A nanobody against an ArnR1-like winged helix-turn-helix domain

The surface we are looking at was made of helices and loops in the C-terminal half of an archaeal ArnR1-like winged helix-turn-helix domain-containing protein. It mixed exposed hydrophobic side chains with acidic and basic ones, and our binder, a nanobody, covered it with all three CDR loops and part of its framework. Nobody measured binding here: every structure and every outcome was a computed prediction.

The target sequence: MTNFAEKYLKDTLKAIYSFGSNLITVRRIRTYLRIKGSDRSKISLISRSLKLLERDGFLKRNGSRNPMSYKIVFLKEELTIPEIVFCIMKEKKISR

The starting nanobody, numbered sequentially along the chain: QVQLVESGGGLVRPGGSLRLSCAASGSSFIFNLMGWYRQAPGKQRELVARILLAGGTRYADSVKGRFTISRDNAKNAVYLQMNSLKPEDTAVYYCNALRAGGALLNYWGQGTQVTVSS

Co-folded model of the target and the binder:
């Protein structure tokens, strides 16, 4: 994970933590981050960040595809953004 | 099934020390995050200390310099050394462990009472 990808993971989480509801989409995140819908490269980085969060269990899909949406499966007050980023990026998983 | 078991709580006078231990049983994996929370009567549960698998630590401001968290990955255990204890530290202390990957596995112990009283 590059520093650029880590930046977008952090920014995506900041947006998620700002939401009053548990409905997470690329559109809500890019609107929060003031990223235009035409900026395909930045939108791709947001989408990658959501997929990483889903892969590791922090988000679950709602089953919708138009648009793809997610929900948080943890309590925001119990995890900080740096801790989530650490779990995704800096943790070497040890199989036993 | 995974179980977190705390030990080391008790009654101690102000200025004293206690060492809390928490061991995970039934787990074939190591946790990304381990830590200690506490809850005093009538208050919300609060983070006391947390330790990352790589060793990075975080402490509540109220315990910095007095408490030290450590972990033993071979034993799948986390420890809290509590020095210079104050009556304000009186609470039930809960062990917490989290594993991310495929699913978010978040486990809590039953709690151990720490009472600091003259």
């Amino acid at each position: 994970m590059t520093n650029f990808a880590e930046k977008y993971l952090k920014d995506t989480l900041k947006a998620i933590y700002s939401f009053g509801s548990n409905l997470i989409t690329v559109r809500r995140i890019r609107t929060y981050l003031r990223i235009k819908g035409s900026d395909r490269s930045k939108i791709s980085l947001i989408s990658r960040s959501l997929k990483l969060l889903e892969r590791d269990g922090f988000l679950k899909r709602n089953g919708s595809r138009n648009p793809m949406s997610y929900k948080i499966v943890f309590l925001k007050e119990e995890l900080t953004i740096p801790e989530i980023v650490f779990c995704i990026m800096k943790e070497k998983k040890i199989s036993r | 099934q995974v179980q977190l078991v705390e030990s080391g709580g008790g009654l101690v006078r102000p200025g004293g020390s206690l060492r809390l231990s928490c061991a995970a049983s039934g787990s074939s994996f190591i946790f990304n995050l381990m830590g200690w929370y506490r809850q005093a009567p009538g208050k919300q549960r609060e983070l006391v200390a947390r330790i990352l698998l790589a060793g990075g630590t975080r402490y509540a401001d109220s315990v910095k310099g007095r408490f030290t968290i450590s972990r033993d990955n071979a034993k799948n255990a986390v420890y809290l050394q509590m020095n210079s204890l104050k009556p304000e530290d009186t609470a039930v202390y809960y062990c917490n462990a989290l594993r991310a990957g495929g699913a978010l596995l978040n486990y809590w112990g039953q709690g151990t009472q720490v009472t600091v009283s003259s």

In the starting model, the nanobody's CDR1 lay against target C87 and its CDR2 against target F86, while CDR3 reached across to the target's R55 to F58 stretch. Nanobody arginines paired with target E78 and E83. Each variant carried one edit to the nanobody and was compared with the reference, meaning the best design up to that point.

We begin in CDR3 with L104F, which made predicted binding much weaker. The leucine had nestled against target G57, F58 and F74. With phenylalanine, the nanobody could not be placed reliably, so the explanation is an inference: a broad, rigid ring may not have fitted where the leucine did.

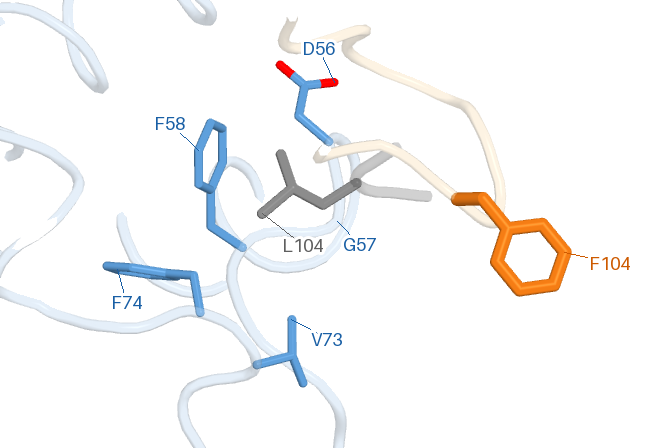
L104F laid onto the reference pose near target G57, F58 and F74, with the old side chain in gray, the new one in orange and target residues in blue. Dashes in these pictures mark polar contacts in a single prediction; the description keeps to bonds found in a majority of the models.

With N32K, in CDR1, computed binding went down. The asparagine had rested against target C87, and the lysine variant had no dependable binding geometry. A long, positive side chain was plausibly unwelcome so near the target's own K90.

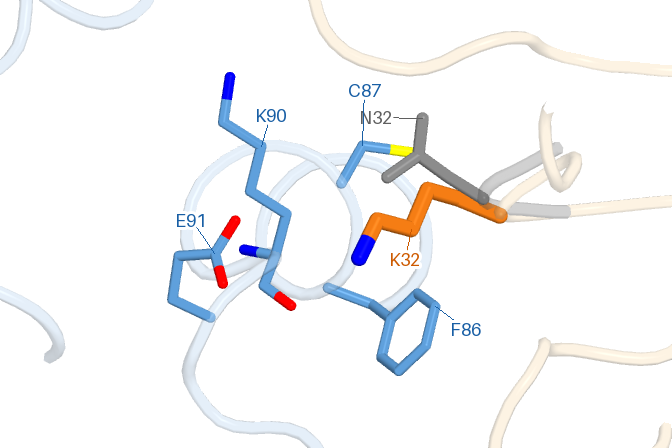
N32K with target F86, C87, K90 and E91.

R99W, in CDR3, was predicted to destabilize the complex severely. The arginine had only grazed target I94, yet tryptophan left the nanobody's position uncertain. Losing so slight a contact hardly explains this, though the bulk of the indole may have been difficult to accommodate.

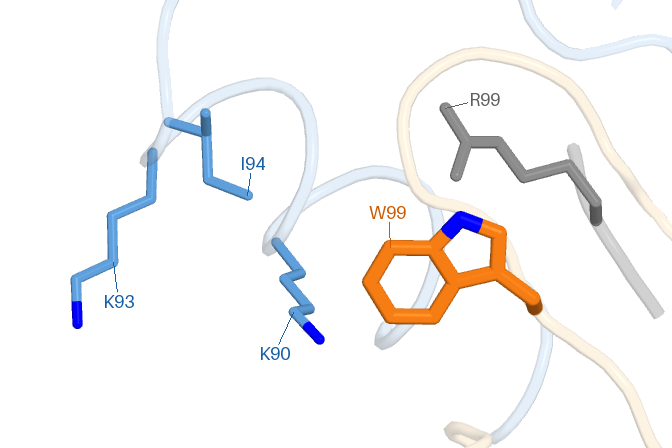
R99W with target K90, K93 and I94.

For L33Y, predicted binding was far weaker. This CDR1 leucine had sat against target E83 and C87, and no trustworthy arrangement emerged with tyrosine. I would suspect that the larger ring crowded the target helix.

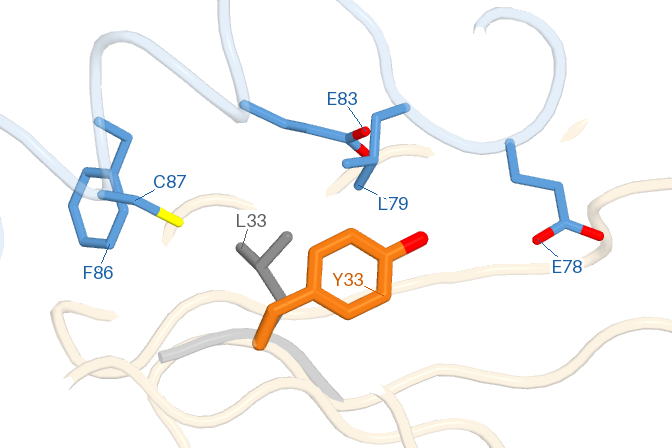
L33Y laid onto the reference pose near target E83, F86 and C87.

Next door, N32Y sent computed binding sharply down. The compact, polar asparagine beside target C87 became a large aromatic residue, and the model no longer settled on a pose. The spot may have offered little room for a ring.

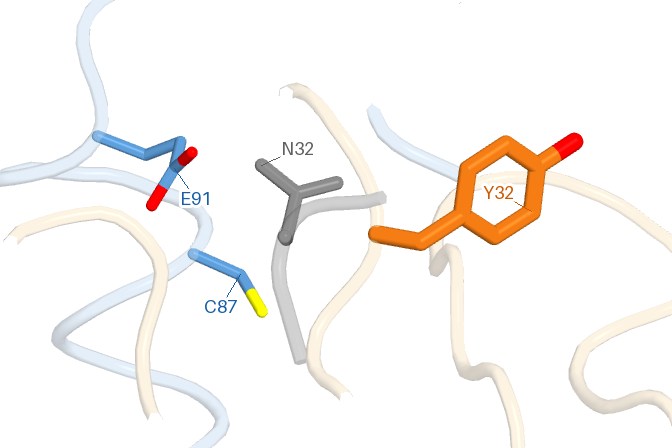
N32Y laid onto the reference pose near target C87 and E91.

G101N, in CDR3, was predicted to destabilize the complex. The glycine's backbone had been hydrogen-bonded to the backbone of target D56, whereas the asparagine variant could not be positioned with confidence. Glycine allows turns that other residues find costly, and a side chain of this size may have disturbed the loop.

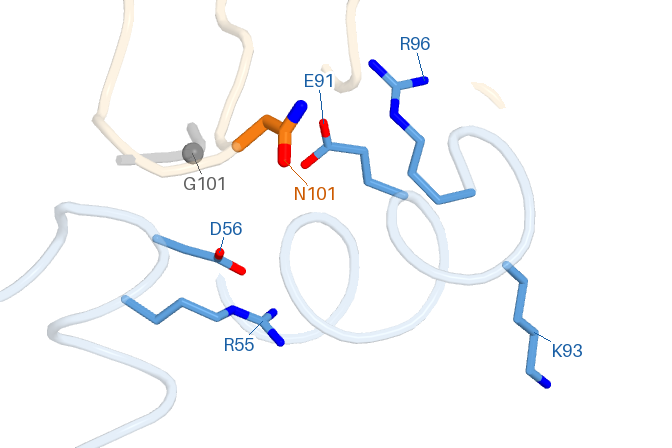
G101N with target R55, D56 and E91.

With A54D, in CDR2, predicted binding was stronger. Alanine and aspartate both lay against target F86, so the direct contacts did not explain the gain. One possibility is that a negative charge suited the lysine-rich end of the target nearby. This variant became the reference, and everything that followed carried D54.

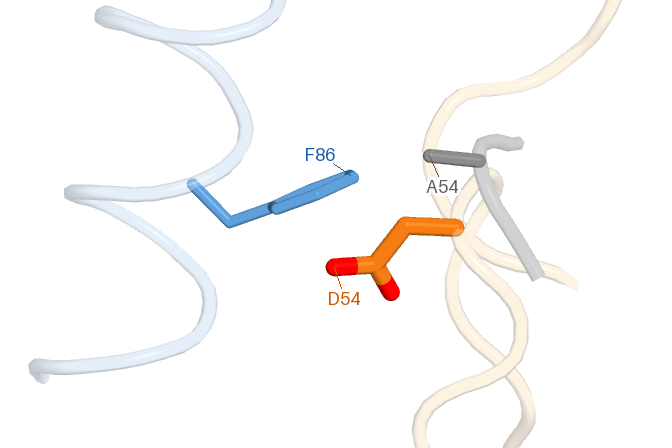
A54D with target F86.

G101S left computed binding essentially unchanged. The glycine's backbone hydrogen bond to target D56 gave way to a hydrogen bond from the serine to target E91. It looked like an even trade, made possible by a very small polar side chain, and the reference kept its glycine.

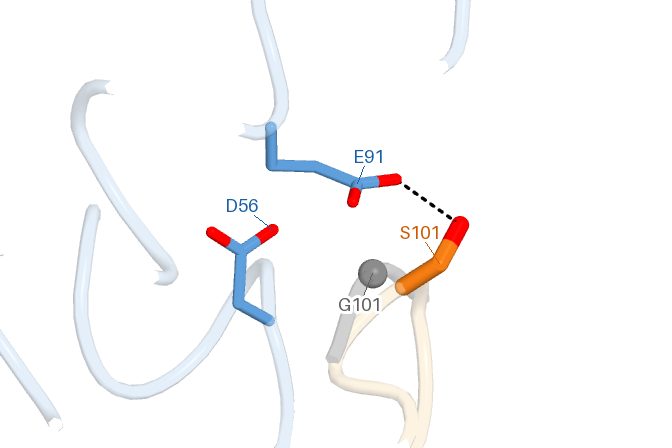
G101S with target D56 and E91.

Computed binding went down with L52I, in CDR2. Both isomers touched target F86, so the contact alone did not account for the difference. Isoleucine branches closer to the backbone, and it may have met the aromatic ring less snugly.

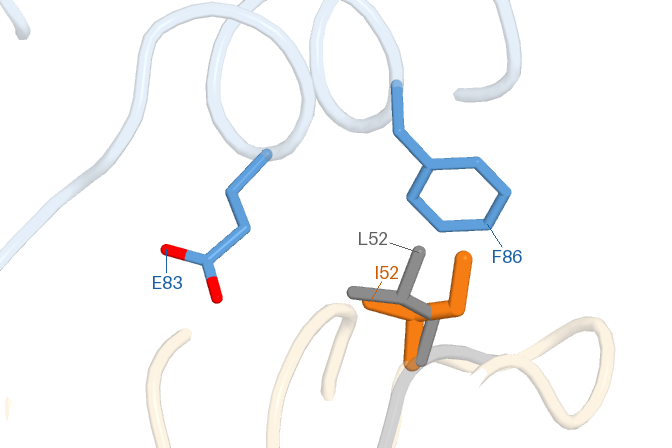
L52I with target E83 and F86.

L98G, in CDR3, made predicted binding much weaker. The leucine had made a hydrophobic contact with target L79, and without it the nanobody had no well-defined placement. Glycine presumably left a gap there, and it may also have loosened the base of the loop.

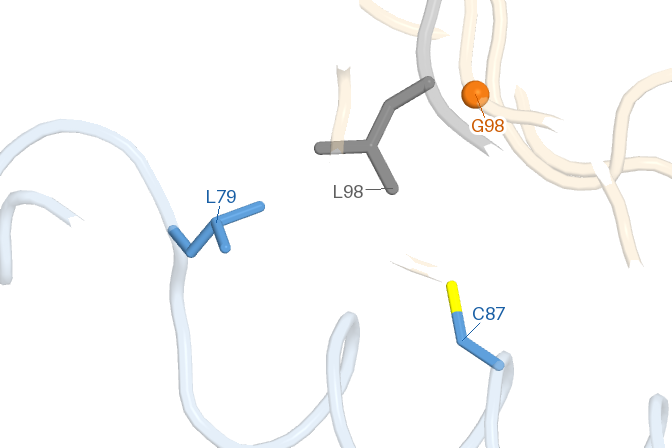
L98G with target L79 and C87.

L52T was predicted to destabilize the complex. Threonine still reached target F86, as leucine had, but it is shorter, more polar and branched like isoleucine. Merely touching the ring was apparently not enough.

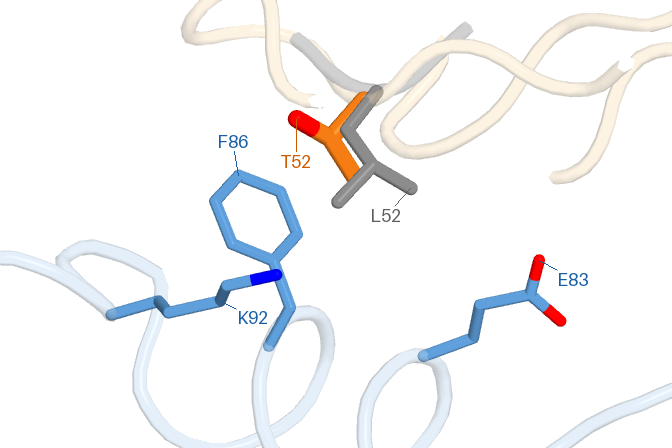
L52T with target E83 and F86.

With G101P, predicted binding was weaker. The proline leaned on target E91 in place of the glycine's backbone bond to target D56, and the effects spread. Nanobody N32 gained a contact with target F86 and a hydrogen bond to the backbone of C87. In CDR3, however, A100 lost target F58, G102 lost its backbone bond to target R55, and L104 lost target G57. The rigid proline seems to have pulled the loop off that stretch, at a cost the CDR1 gains did not repay.

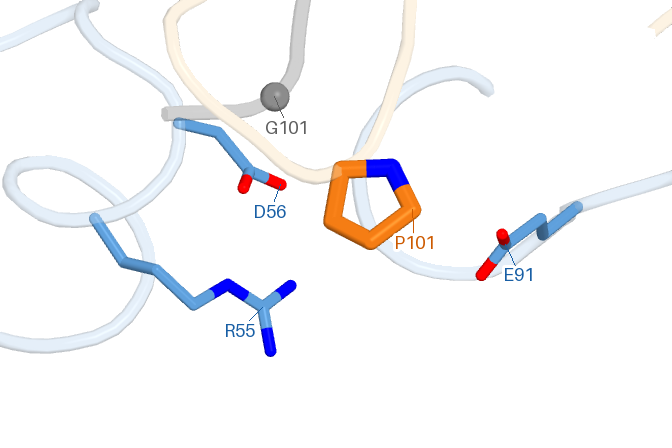
G101P with target R55, D56 and E91.

N32I drove computed binding far down. Where asparagine had met target C87, isoleucine gave no reliable complex. The two are similar in size, so bulk alone was unlikely to be the problem; the position seemed to care about polarity or shape too.

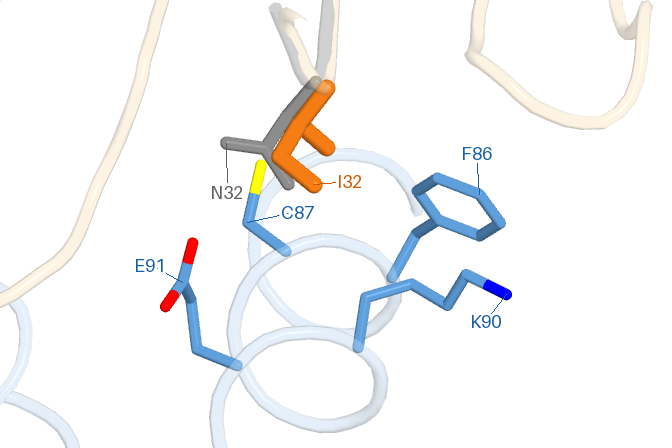
N32I with target F86, C87, K90 and E91.

N32D was predicted to stabilize the complex. Aspartate kept the asparagine's contact with target C87 and also lay against target K90, forming a salt bridge with it. The backbone of nanobody A100 gained a hydrogen bond to the same lysine. This suggests one reading of the whole series at position 32: lysine brought the opposite charge, tyrosine and isoleucine brought ill-fitting hydrophobic bulk, and aspartate kept the shape while complementing K90. The reference now carried both D32 and D54.

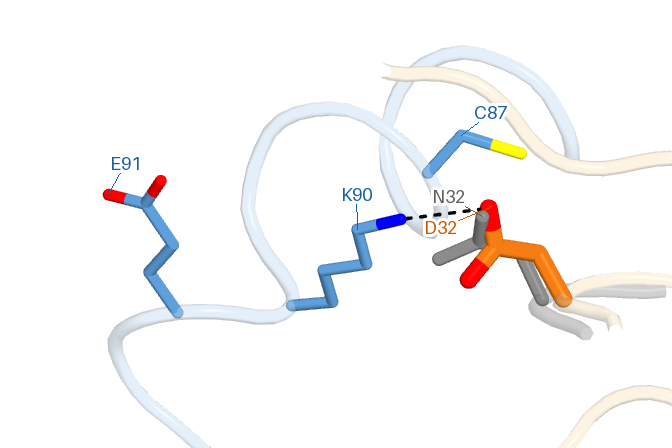
N32D with target C87, K90 and E91.

L53S, in CDR2, made no appreciable difference to predicted binding. The leucine had lain against target F86, while serine only brushed it. That contact apparently contributed little, and the reference stayed as it was.

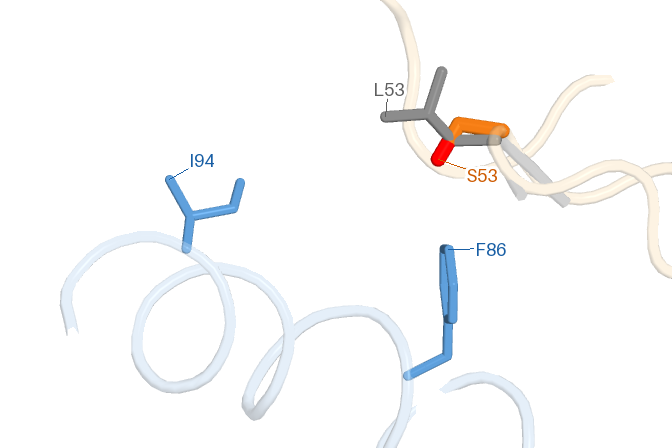
L53S with target F86 and I94.

With R99Y, computed binding held about level. In this reference the arginine sat close to target K90, a pairing of like charges; tyrosine removed that pairing and rested against target K92. Neither change brought a net benefit, and the edit was not kept. Tyrosine was tolerated where the larger tryptophan had not been, but the two were tried on different references, so size may not be the whole story.

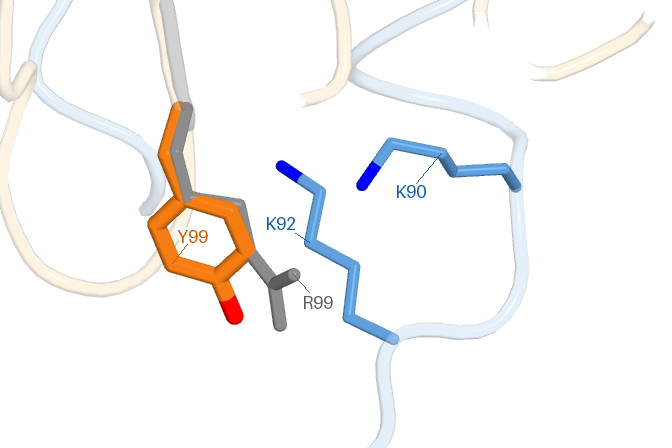
R99Y with target K90 and K92.

For L52G, predicted binding was weaker. With the leucine side chain gone, the position scarcely reached target F86. Taken with isoleucine and threonine, this suggested that leucine's particular reach and shape suited the ring.

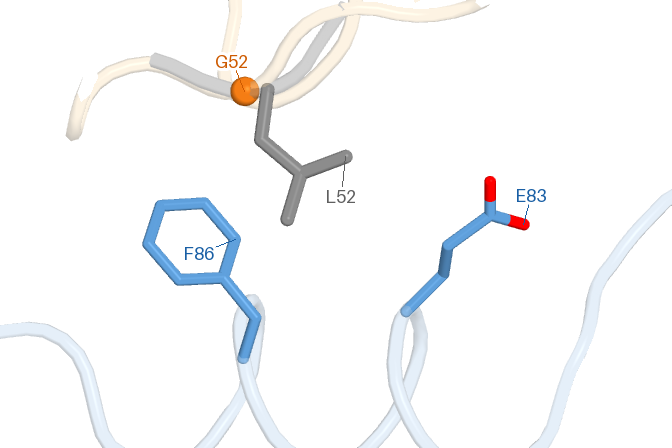
L52G with target E83 and F86.

The best design overall was therefore A54D+N32D, with much stronger predicted binding than the starting nanobody, although confidence in its modelled interface was only moderate. Each edit had helped at its own step. In this final model, nanobody D54 also formed a salt bridge with target K93, which had not been seen when the edit was introduced but fitted the electrostatic explanation.

The final sequence: QVQLVESGGGLVRPGGSLRLSCAASGSSFIFDLMGWYRQAPGKQRELVARILLDGGTRYADSVKGRFTISRDNAKNAVYLQMNSLKPEDTAVYYCNALRAGGALLNYWGQGTQVTVSS

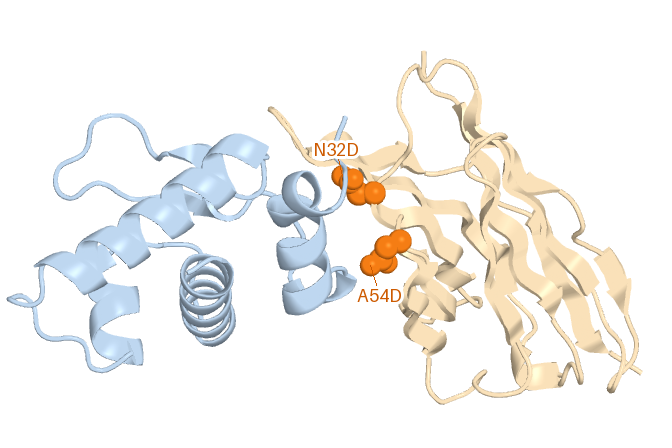
The whole final complex, with the target in pale blue, the nanobody in pale orange and the edited side chains D32 and D54 as orange spheres.

So what did this target want from a binder? The predictions favored short acidic side chains at nanobody positions 32 and 54, facing target K90 and K93. They favored keeping leucine at 33 against target C87, at 52 against F86, at 98 against L79, and at 104 against G57 and F58. Position 101 did best with glycine, whose backbone bonded to target D56, or with the small serine. Nanobody Y37, R45, R50 and R58 supplied the hydrogen bonds and salt bridges around target E78 and E83, though no variant tested their importance. Position 53 accepted serine, and position 99 accepted tyrosine.

The predictions argued against larger aromatic rings at 33 and 104, tryptophan at 99, positive or hydrophobic side chains at 32, and asparagine or proline at 101. They also disfavored trimming 52 or 98 to glycine, or branching 52 close to the backbone. In these models, the gains came from leaving the leucine contacts intact and placing negative charge beside the target's lysines.